# Redesigning a nanobody against Clostridium ribose 5-phosphate isomerase

A leucine projects from a helix of Clostridium ribose 5-phosphate isomerase, offering a hydrophobic foothold among charged and polar neighbours. The nanobody followed here gathers both loops and framework around it. All structures and changes in binding come from computation, and none has been measured.

Target sequence, possibly one domain of the enzyme: MYNADKYKKIIDIICSIKGIDENELCKILKDKDLKYLLFLFLKKYKCDNLERISRDFFINNKKVVNYNFRKAQEKLLINSQFREIYFEIEKEIEK

Starting nanobody: QVQLQESGGGLVQAGGSLRLSCAASGNISSSYPMGWYRQAPGKEREFVAAILWDGGPLYADSVKGRFTISRDNAKNTVYLQMNSLKPEDTAVYYCASVMAGYWGQGTQVTVSS

Predicted complex (target, then binder):
């Protein structure tokens, strides 16, 4: 299920964490934790459409998306501080 | 709402085996990992094992090679087969879907020497 409004909201919230401008979205990929949060929330809200991701982040390979989602899940499971950040952002998304 | 119900805990001799089960009473997205944590008295809760989004397992180093996690999607149940148990494995074991925010009540595993 696709949710265009949720996609933009996720991007905006993640950008606000590090003051990333909307014209500089690729900076998210340079921060491992932001990248992992991005993939976790895009998958959670079913906004992980490859066409959109490739347009905004220049990732044209579903294997790259799947790899990063796996690594993000590994960190979420093991790192309690990362997990706390995840839930704080989830609250912002659900507002 | 989802409830997670653990079973299979108990008392076992060192070197023995136990199989824990965790049944989920509702829909949890297949994209969310499911797994196990444990907490010994006076210690922090620690990760044990999980089945990830792609169906692959992830294990803590302390249990790798001794524990096996598996899932029965038809029964909405996750299993933890624990072999070669050690006294250090003594803990309350919690089933969790941490990405969805659900935790079970825990089942006690006690390994005697």
């Amino acid at each position: 299920m696709y949710n265009a409004d949720k996609y933009k909201k996720i991007i905006d919230i993640i950008c606000s964490i590090k003051g990333i401008d909307e014209n500089e979205l690729c900076k998210i990929l340079k921060d491992k934790d932001l990248k992992y949060l991005l993939f976790l929330f895009l998958k959670k809200y079913k906004c992980d459409n490859l066409e959109r991701i490739s347009r905004d982040f220049f990732i044209n390979n579903k294997k790259v998306v799947n790899y990063n989602f796996r690594k993000a899940q590994e960190k979420l499971l093991i790192n309690s501080q990362f997990r706390e950040i995840y839930f704080e952002i989830e609250k912002e998304i659900e507002k | 709402q989802v409830q997670l119900q653990e079973s299979g805990g108990g008392l076992v001799q060192a070197g023995g085996s136990l199989r824990l089960s965790c049944a989920a009473s509702g829909n949890i997205s297949s994209s969310y990992p499911m797994g196990w944590y444990r907490q010994a008295p006076g210690k922090e809760r620690e990760f044990v094992a999980a089945i990830l989004w792609d169906g692959g397992p992830l294990y803590a180093d302390s249990v790798k090679g001794r524990f096996t996690i598996s899932r029965d999607n038809a029964k909405n149940t996750v299993y933890l087969q624990m072999n070669s148990l050690k006294p250090e494995d003594t803990a309350v074991y919690y089933c969790a879907s941490v990405m969805a925010g659900y935790w079970g009540q825990g089942t006690q595993v006690t390994v005697s020497s």

That leucine, target Leu77, meets binder Pro33, Phe47 and Ala50, while binder Tyr37 hydrogen-bonds to its backbone. Of the binding loops, CDR1 reaches target Lys44 and Gln73, CDR2 lies along target Phe69, Arg70 and Glu74, and CDR3 touches target Leu40, Leu76 and Arg83. Each step makes replacements in the template, the best nanobody so far.

## Step 1: Y32F, G56R, P57D

Binder Tyr32 in CDR1 rests on target Lys44 and hydrogen-bonds to it. In CDR2, Gly56 grazes target Arg70, which the Pro57 backbone hydrogen-bonds to.

The variant ranks better and becomes the template. Phe32 still rests on Lys44, Arg56 lies against Arg70 despite their shared charge, and Asp57 has no lasting partner. Binder Met99 gains a backbone hydrogen bond to Lys44. The tyrosine hydroxyl seems dispensable, though no single replacement can be credited.

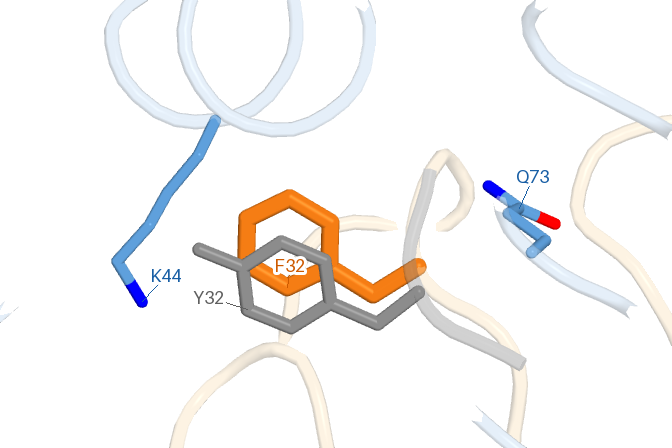
Y32F beside target Lys44 and Gln73, with the old side chain gray, the new one orange and target residues blue. Throughout, dashed lines are the polar contacts of just the one model drawn; the text goes by what most predictions agree on, which may be fewer bonds.

## Step 2: W53K, L58F, M99W

In CDR2, Trp53 touches target Asn66, Phe69 and Gln73, and Leu58 touches Glu74 and Ile78. Met99 in CDR3 sits among target Leu40, Lys43, Lys44 and Leu76.

The predicted effect is strongly negative. Trp99 makes extensive contacts in the same pocket, but Lys53 disengages and Phe58 keeps only Ile78. A lysine near target Arg70 may be unfavorable, and the bulky tryptophan may disturb neighbouring loops.

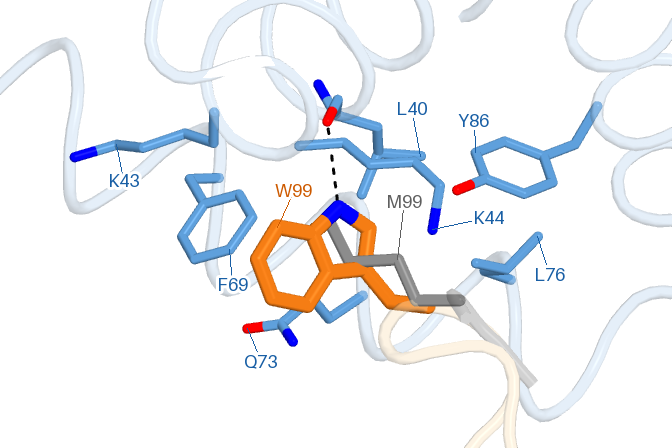
M99W among target Leu40, Lys43, Lys44, Phe69, Leu76 and Tyr86.

## Step 3: W53D, G101N

Binder Trp53 covers target Asn66 and Phe69, with its backbone bonded to Gln73. Gly101 in CDR3 has no regular partner.

This pair is predicted to improve binding and is carried forward. Asp53 keeps Phe69 and the backbone bond while adding a side-chain hydrogen bond to Gln73, and Asn101 reaches target Phe87. Either gain could matter, and an acid plausibly suits the vicinity of target Arg70.

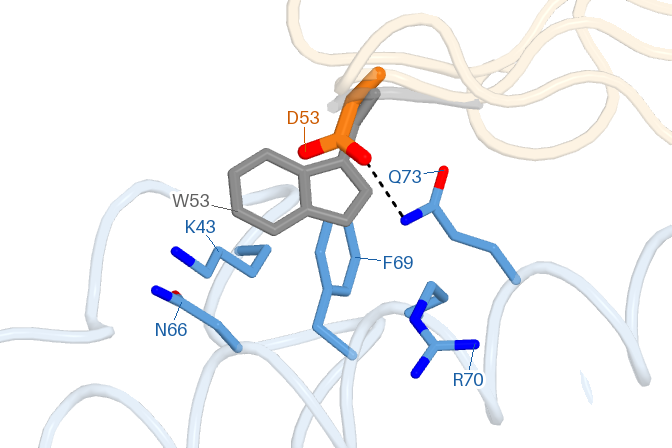
W53D with target Asn66, Phe69, Arg70 and Gln73.

## Step 4: N101L

Binder Asn101, which leans on target Phe87, becomes a nonpolar residue of similar size.

Leucine comes out behind in the prediction. It still meets Phe87, but the nanobody shifts, parting binder Phe32 from target Lys44 and binder Ala50 from target Leu77. The cost may lie in that repositioning.

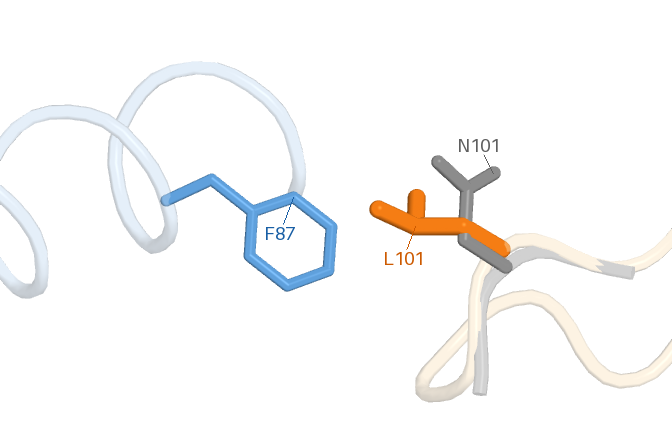
N101L beside target Phe87, with the old binder overlaid on the new pose.

## Step 5: D54N, R56S, M99K

Binder Asp54 only brushes target Arg70, while Arg56 lies against it. Binder Met99 nestles among target Leu40, Lys44, Phe69 and Leu76, with backbone hydrogen bonds to Lys44 and Tyr86.

The variant ranks far worse. Lys99 leaves the pocket and merely skims target Phe87, Ser56 loses contact, and Asn54 stays marginal. The cost of burying a charge in a largely hydrophobic pocket is a likely cause, although the CDR2 replacements may contribute.

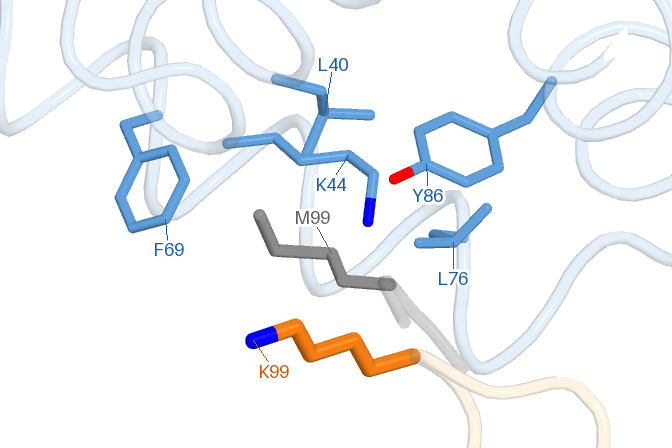
M99K with target Leu40, Lys44, Phe69, Leu76 and Tyr86.

## Step 6: S29T, V98I, N101P

Ser29 in CDR1 has no steady contact. In CDR3, Val98 touches target Leu76, Leu77, Arg83 and Phe87, and Asn101 also meets Phe87.

Together these replacements are predicted to destabilize the complex greatly. The pose moves, Ile98 retains only Leu77 and Arg83, and neither Thr29 nor Pro101 engages. Proline restricts the backbone and may bend CDR3 out of position.

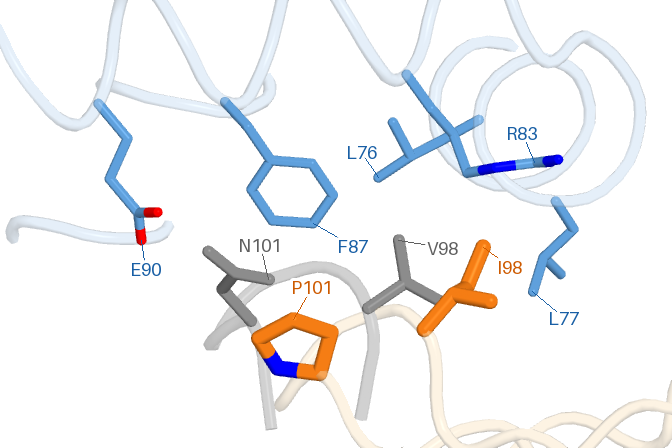
V98I and N101P with target Leu76, Leu77, Arg83, Phe87 and Glu90.

## Step 7: P33D

Pro33 in CDR1 sits against target Gln73 and Leu77.

Aspartate comes out ahead in the prediction and joins the template. It touches only Leu77, but its neighbour Phe32 moves from target Lys44 onto Lys43 and Phe69 and gains a backbone hydrogen bond to Gln73. Since Asp33 forms no salt bridge, the benefit probably comes from letting the loop settle differently.

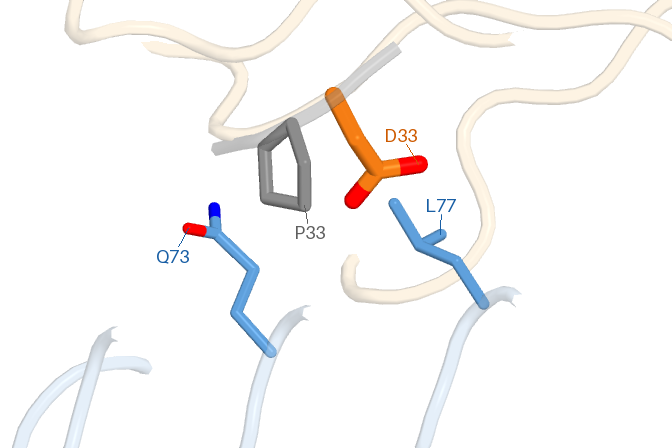
P33D beside target Gln73 and Leu77.

## Step 8: F32Y, L58F

Binder Phe32 now lies on target Lys43 and Phe69, and binder Leu58 on target Glu74.

The pair ranks worse. Tyr32 keeps Phe69 but loses Lys43. Phe58 still meets Glu74, yet the salt bridge from binder Arg56 to Glu74 disappears, as does the hydrogen bond from binder Asp53 to target Gln73. The larger side chains may unsettle these polar contacts.

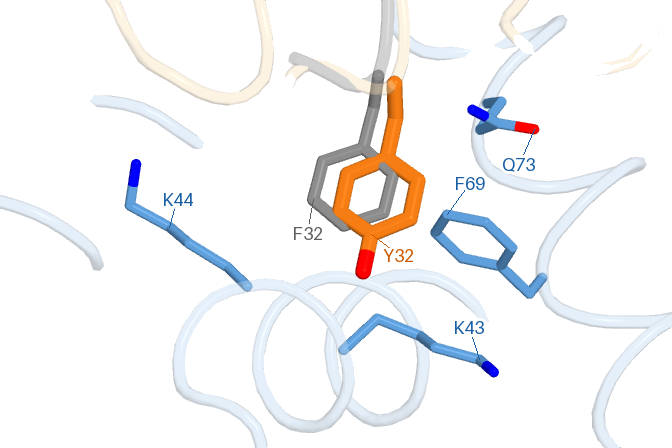
F32Y with target Lys43, Lys44, Phe69 and Gln73.

## Step 9: A100L, N101K

Ala100 in CDR3 skims target Lys44 and Glu90. In this template, Asn101 touches target Phe87 and hydrogen-bonds to Glu90.

These replacements are predicted to impair binding. Leu100 finds no partner, Lys101 keeps Phe87 alone, and binder Phe32 loses its contacts. Longer side chains here may disturb the fit as far away as CDR1.

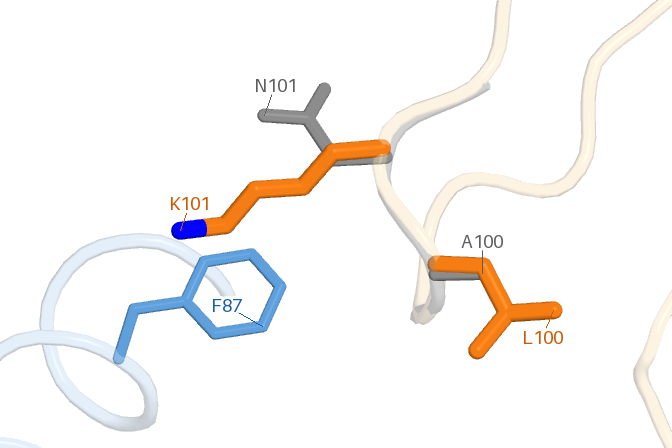
A100L and N101K near target Phe87, with the old binder overlaid on the new pose.

## Step 10: D33V, D54Q, M99Y

Binder Asp33 touches target Leu77, Asp54 forms a salt bridge with target Arg70, and Met99 fills the pocket between target Leu40 and Leu76.

The design falls far behind in the prediction. Val33 and Gln54 make no lasting contact, and Tyr99 trades most of the pocket for target Gln73, keeping Leu76. Losing both the pocket and the salt bridge probably explains much of the drop.

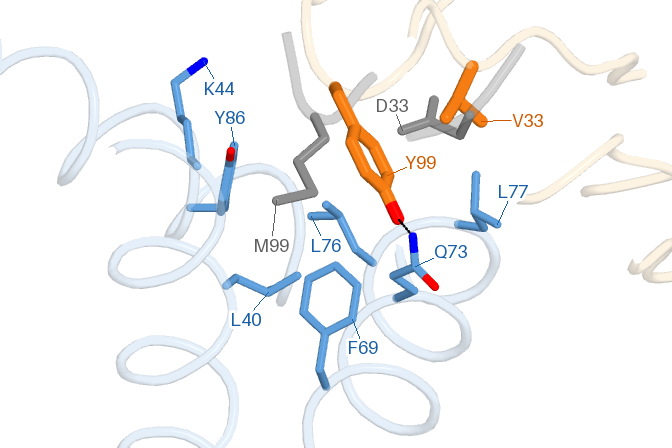
M99Y and D33V with target Leu40, Gln73, Leu76 and Leu77.

## Step 11: N101R

Binder Asn101 rests on target Phe87 and hydrogen-bonds to Glu90, an acid that arginine could pair with.

The predicted effect is negative. Arg101 does form that salt bridge and keeps Phe87, but binder Phe32 lets go of target Lys43, Phe69 and Gln73, as in the Lys101 variant. The local gain seems outweighed by losses elsewhere.

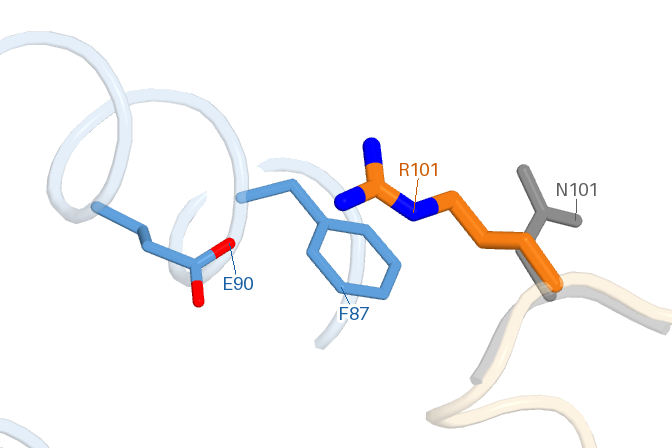
N101R with target Phe87 and Glu90, with the old binder overlaid on the new pose.

## Step 12: D53E

Binder Asp53 now forms a salt bridge with target Arg70 and a hydrogen bond with Gln73. Glutamate carries the same charge one carbon farther out.

The variant ranks about the same, so the template stays. Glu53 has no persistent contact, while binder Arg56 gains a hydrogen bond to Gln73. The contacts do not readily explain why the losses cost so little.

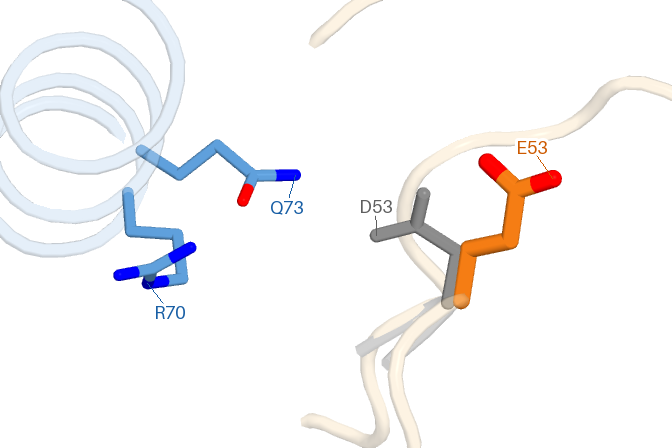
D53E beside target Arg70 and Gln73.

## Step 13: L52I

Leu52 in CDR2 spans target Gln73 and Leu77.

The predicted effect is roughly neutral, and the template keeps leucine. Ile52 holds Leu77 but loses Gln73, to which binder Arg56 gains a hydrogen bond. Some CDR2 contacts with target Arg70 also lapse, yet either hydrophobic isomer appears adequate.

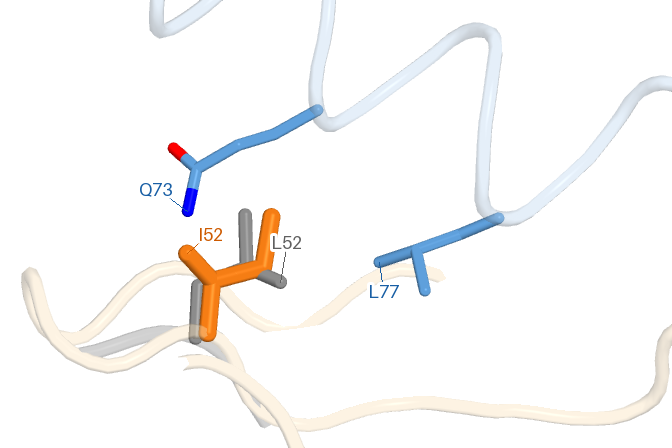
L52I beside target Gln73 and Leu77.

## Step 14: F32L, L52K

Binder Phe32 contacts target Lys43, Phe69 and Gln73, while binder Leu52 covers target Gln73 and Leu77.

This combination is predicted to impair binding severely. Lys52 keeps Leu77 and pairs with target Glu74, but binder Arg56 loses its own bridge to that acid. Leu32 disengages, and binder Met99 loses target Leu40. The new salt bridge seems merely to displace an old one while packing deteriorates.

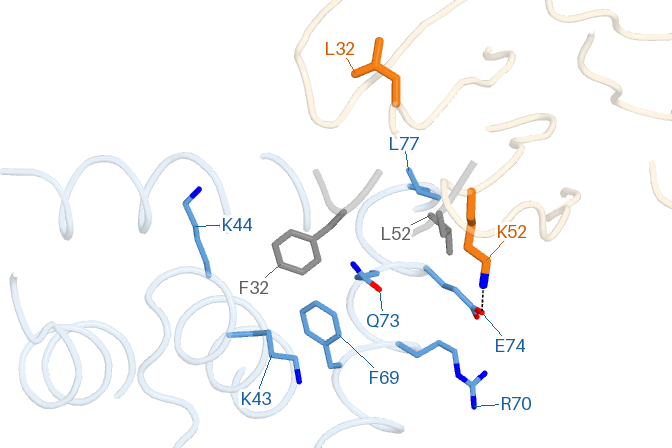
F32L and L52K with target Lys43, Phe69, Gln73, Glu74 and Leu77.

## Step 15: F32Y, D33P

Both CDR1 positions revert to their starting residues. In the template, Phe32 lies on target Lys43 and Phe69, and Asp33 on target Leu77.

The reversion is predicted to destabilize the complex. Tyr32 returns to target Lys44 and Pro33 to Gln73 and Leu77, while the backbone bond from position 32 to Gln73 is lost. This supports the idea that proline holds CDR1 in a less favorable arrangement.

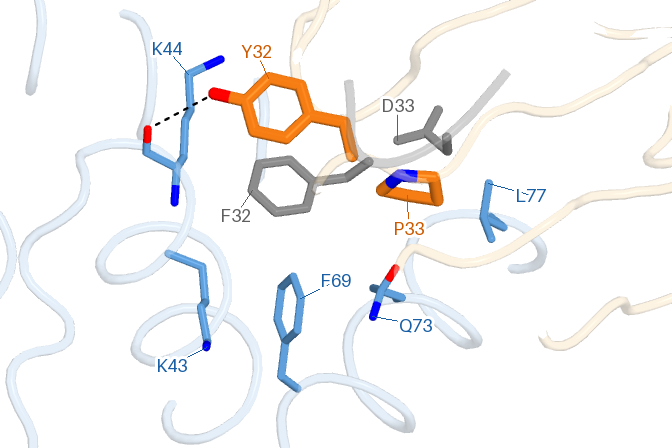
F32Y and D33P with target Lys43, Lys44, Phe69, Gln73 and Leu77.

## Step 16: R56H, L58I, V98I

Binder Arg56 lies along target Arg70 and forms a salt bridge with Glu74, which binder Leu58 also touches. Binder Val98 meets target Leu76, Leu77 and Arg83.

The variant ranks worse. Ile98 keeps valine's partners and Ile58 adds target Ile78, but His56 loses contact altogether. The missing salt bridge is a plausible cause, though it is not tested alone.

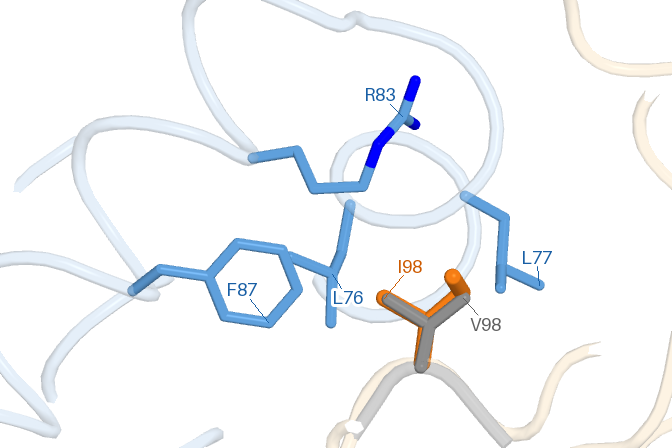
V98I with target Leu76, Leu77, Arg83 and Phe87.

## The resulting nanobody

The best design is the template from step 7, carrying Y32F, P33D, W53D, G56R, P57D and G101N. It ranks far better than the start, and its interface is predicted with confidence.

Final sequence: QVQLQESGGGLVQAGGSLRLSCAASGNISSSFDMGWYRQAPGKEREFVAAILDDGRDLYADSVKGRFTISRDNAKNTVYLQMNSLKPEDTAVYYCASVMANYWGQGTQVTVSS

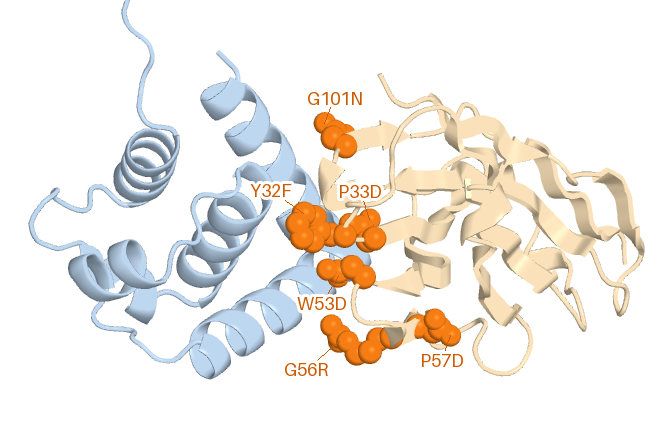
The final complex, with the target pale blue, the binder pale orange and side chains that differ from the start as orange spheres.

## What this target wants

The predictions favor hydrophobic anchors of moderate size: binder Met99 in the pocket lined by target Leu40, Phe69 and Leu76, and binder Val98, Phe47 and Leu52 or Ile52 around target Leu77, whose backbone bonds to binder Tyr37. In CDR1, they favor Phe32 followed by aspartate, which puts the ring on target Lys43 and Phe69.

Polar residues complete the modelled interface. Binder acids at 53 and 54 face target Arg70, with glutamate tolerated at 53. Binder Arg56 pairs with target Glu74, and the compact binder Asn101 meets target Phe87 and Glu90.

The clearest things to avoid in the binder are proline at 33 and leucine or arginine at 101. Every variant replacing Met99, or placing lysine at 52 or 53, ranks far worse, though always alongside other replacements. A new salt bridge is no assurance of a predicted gain when contacts elsewhere give way.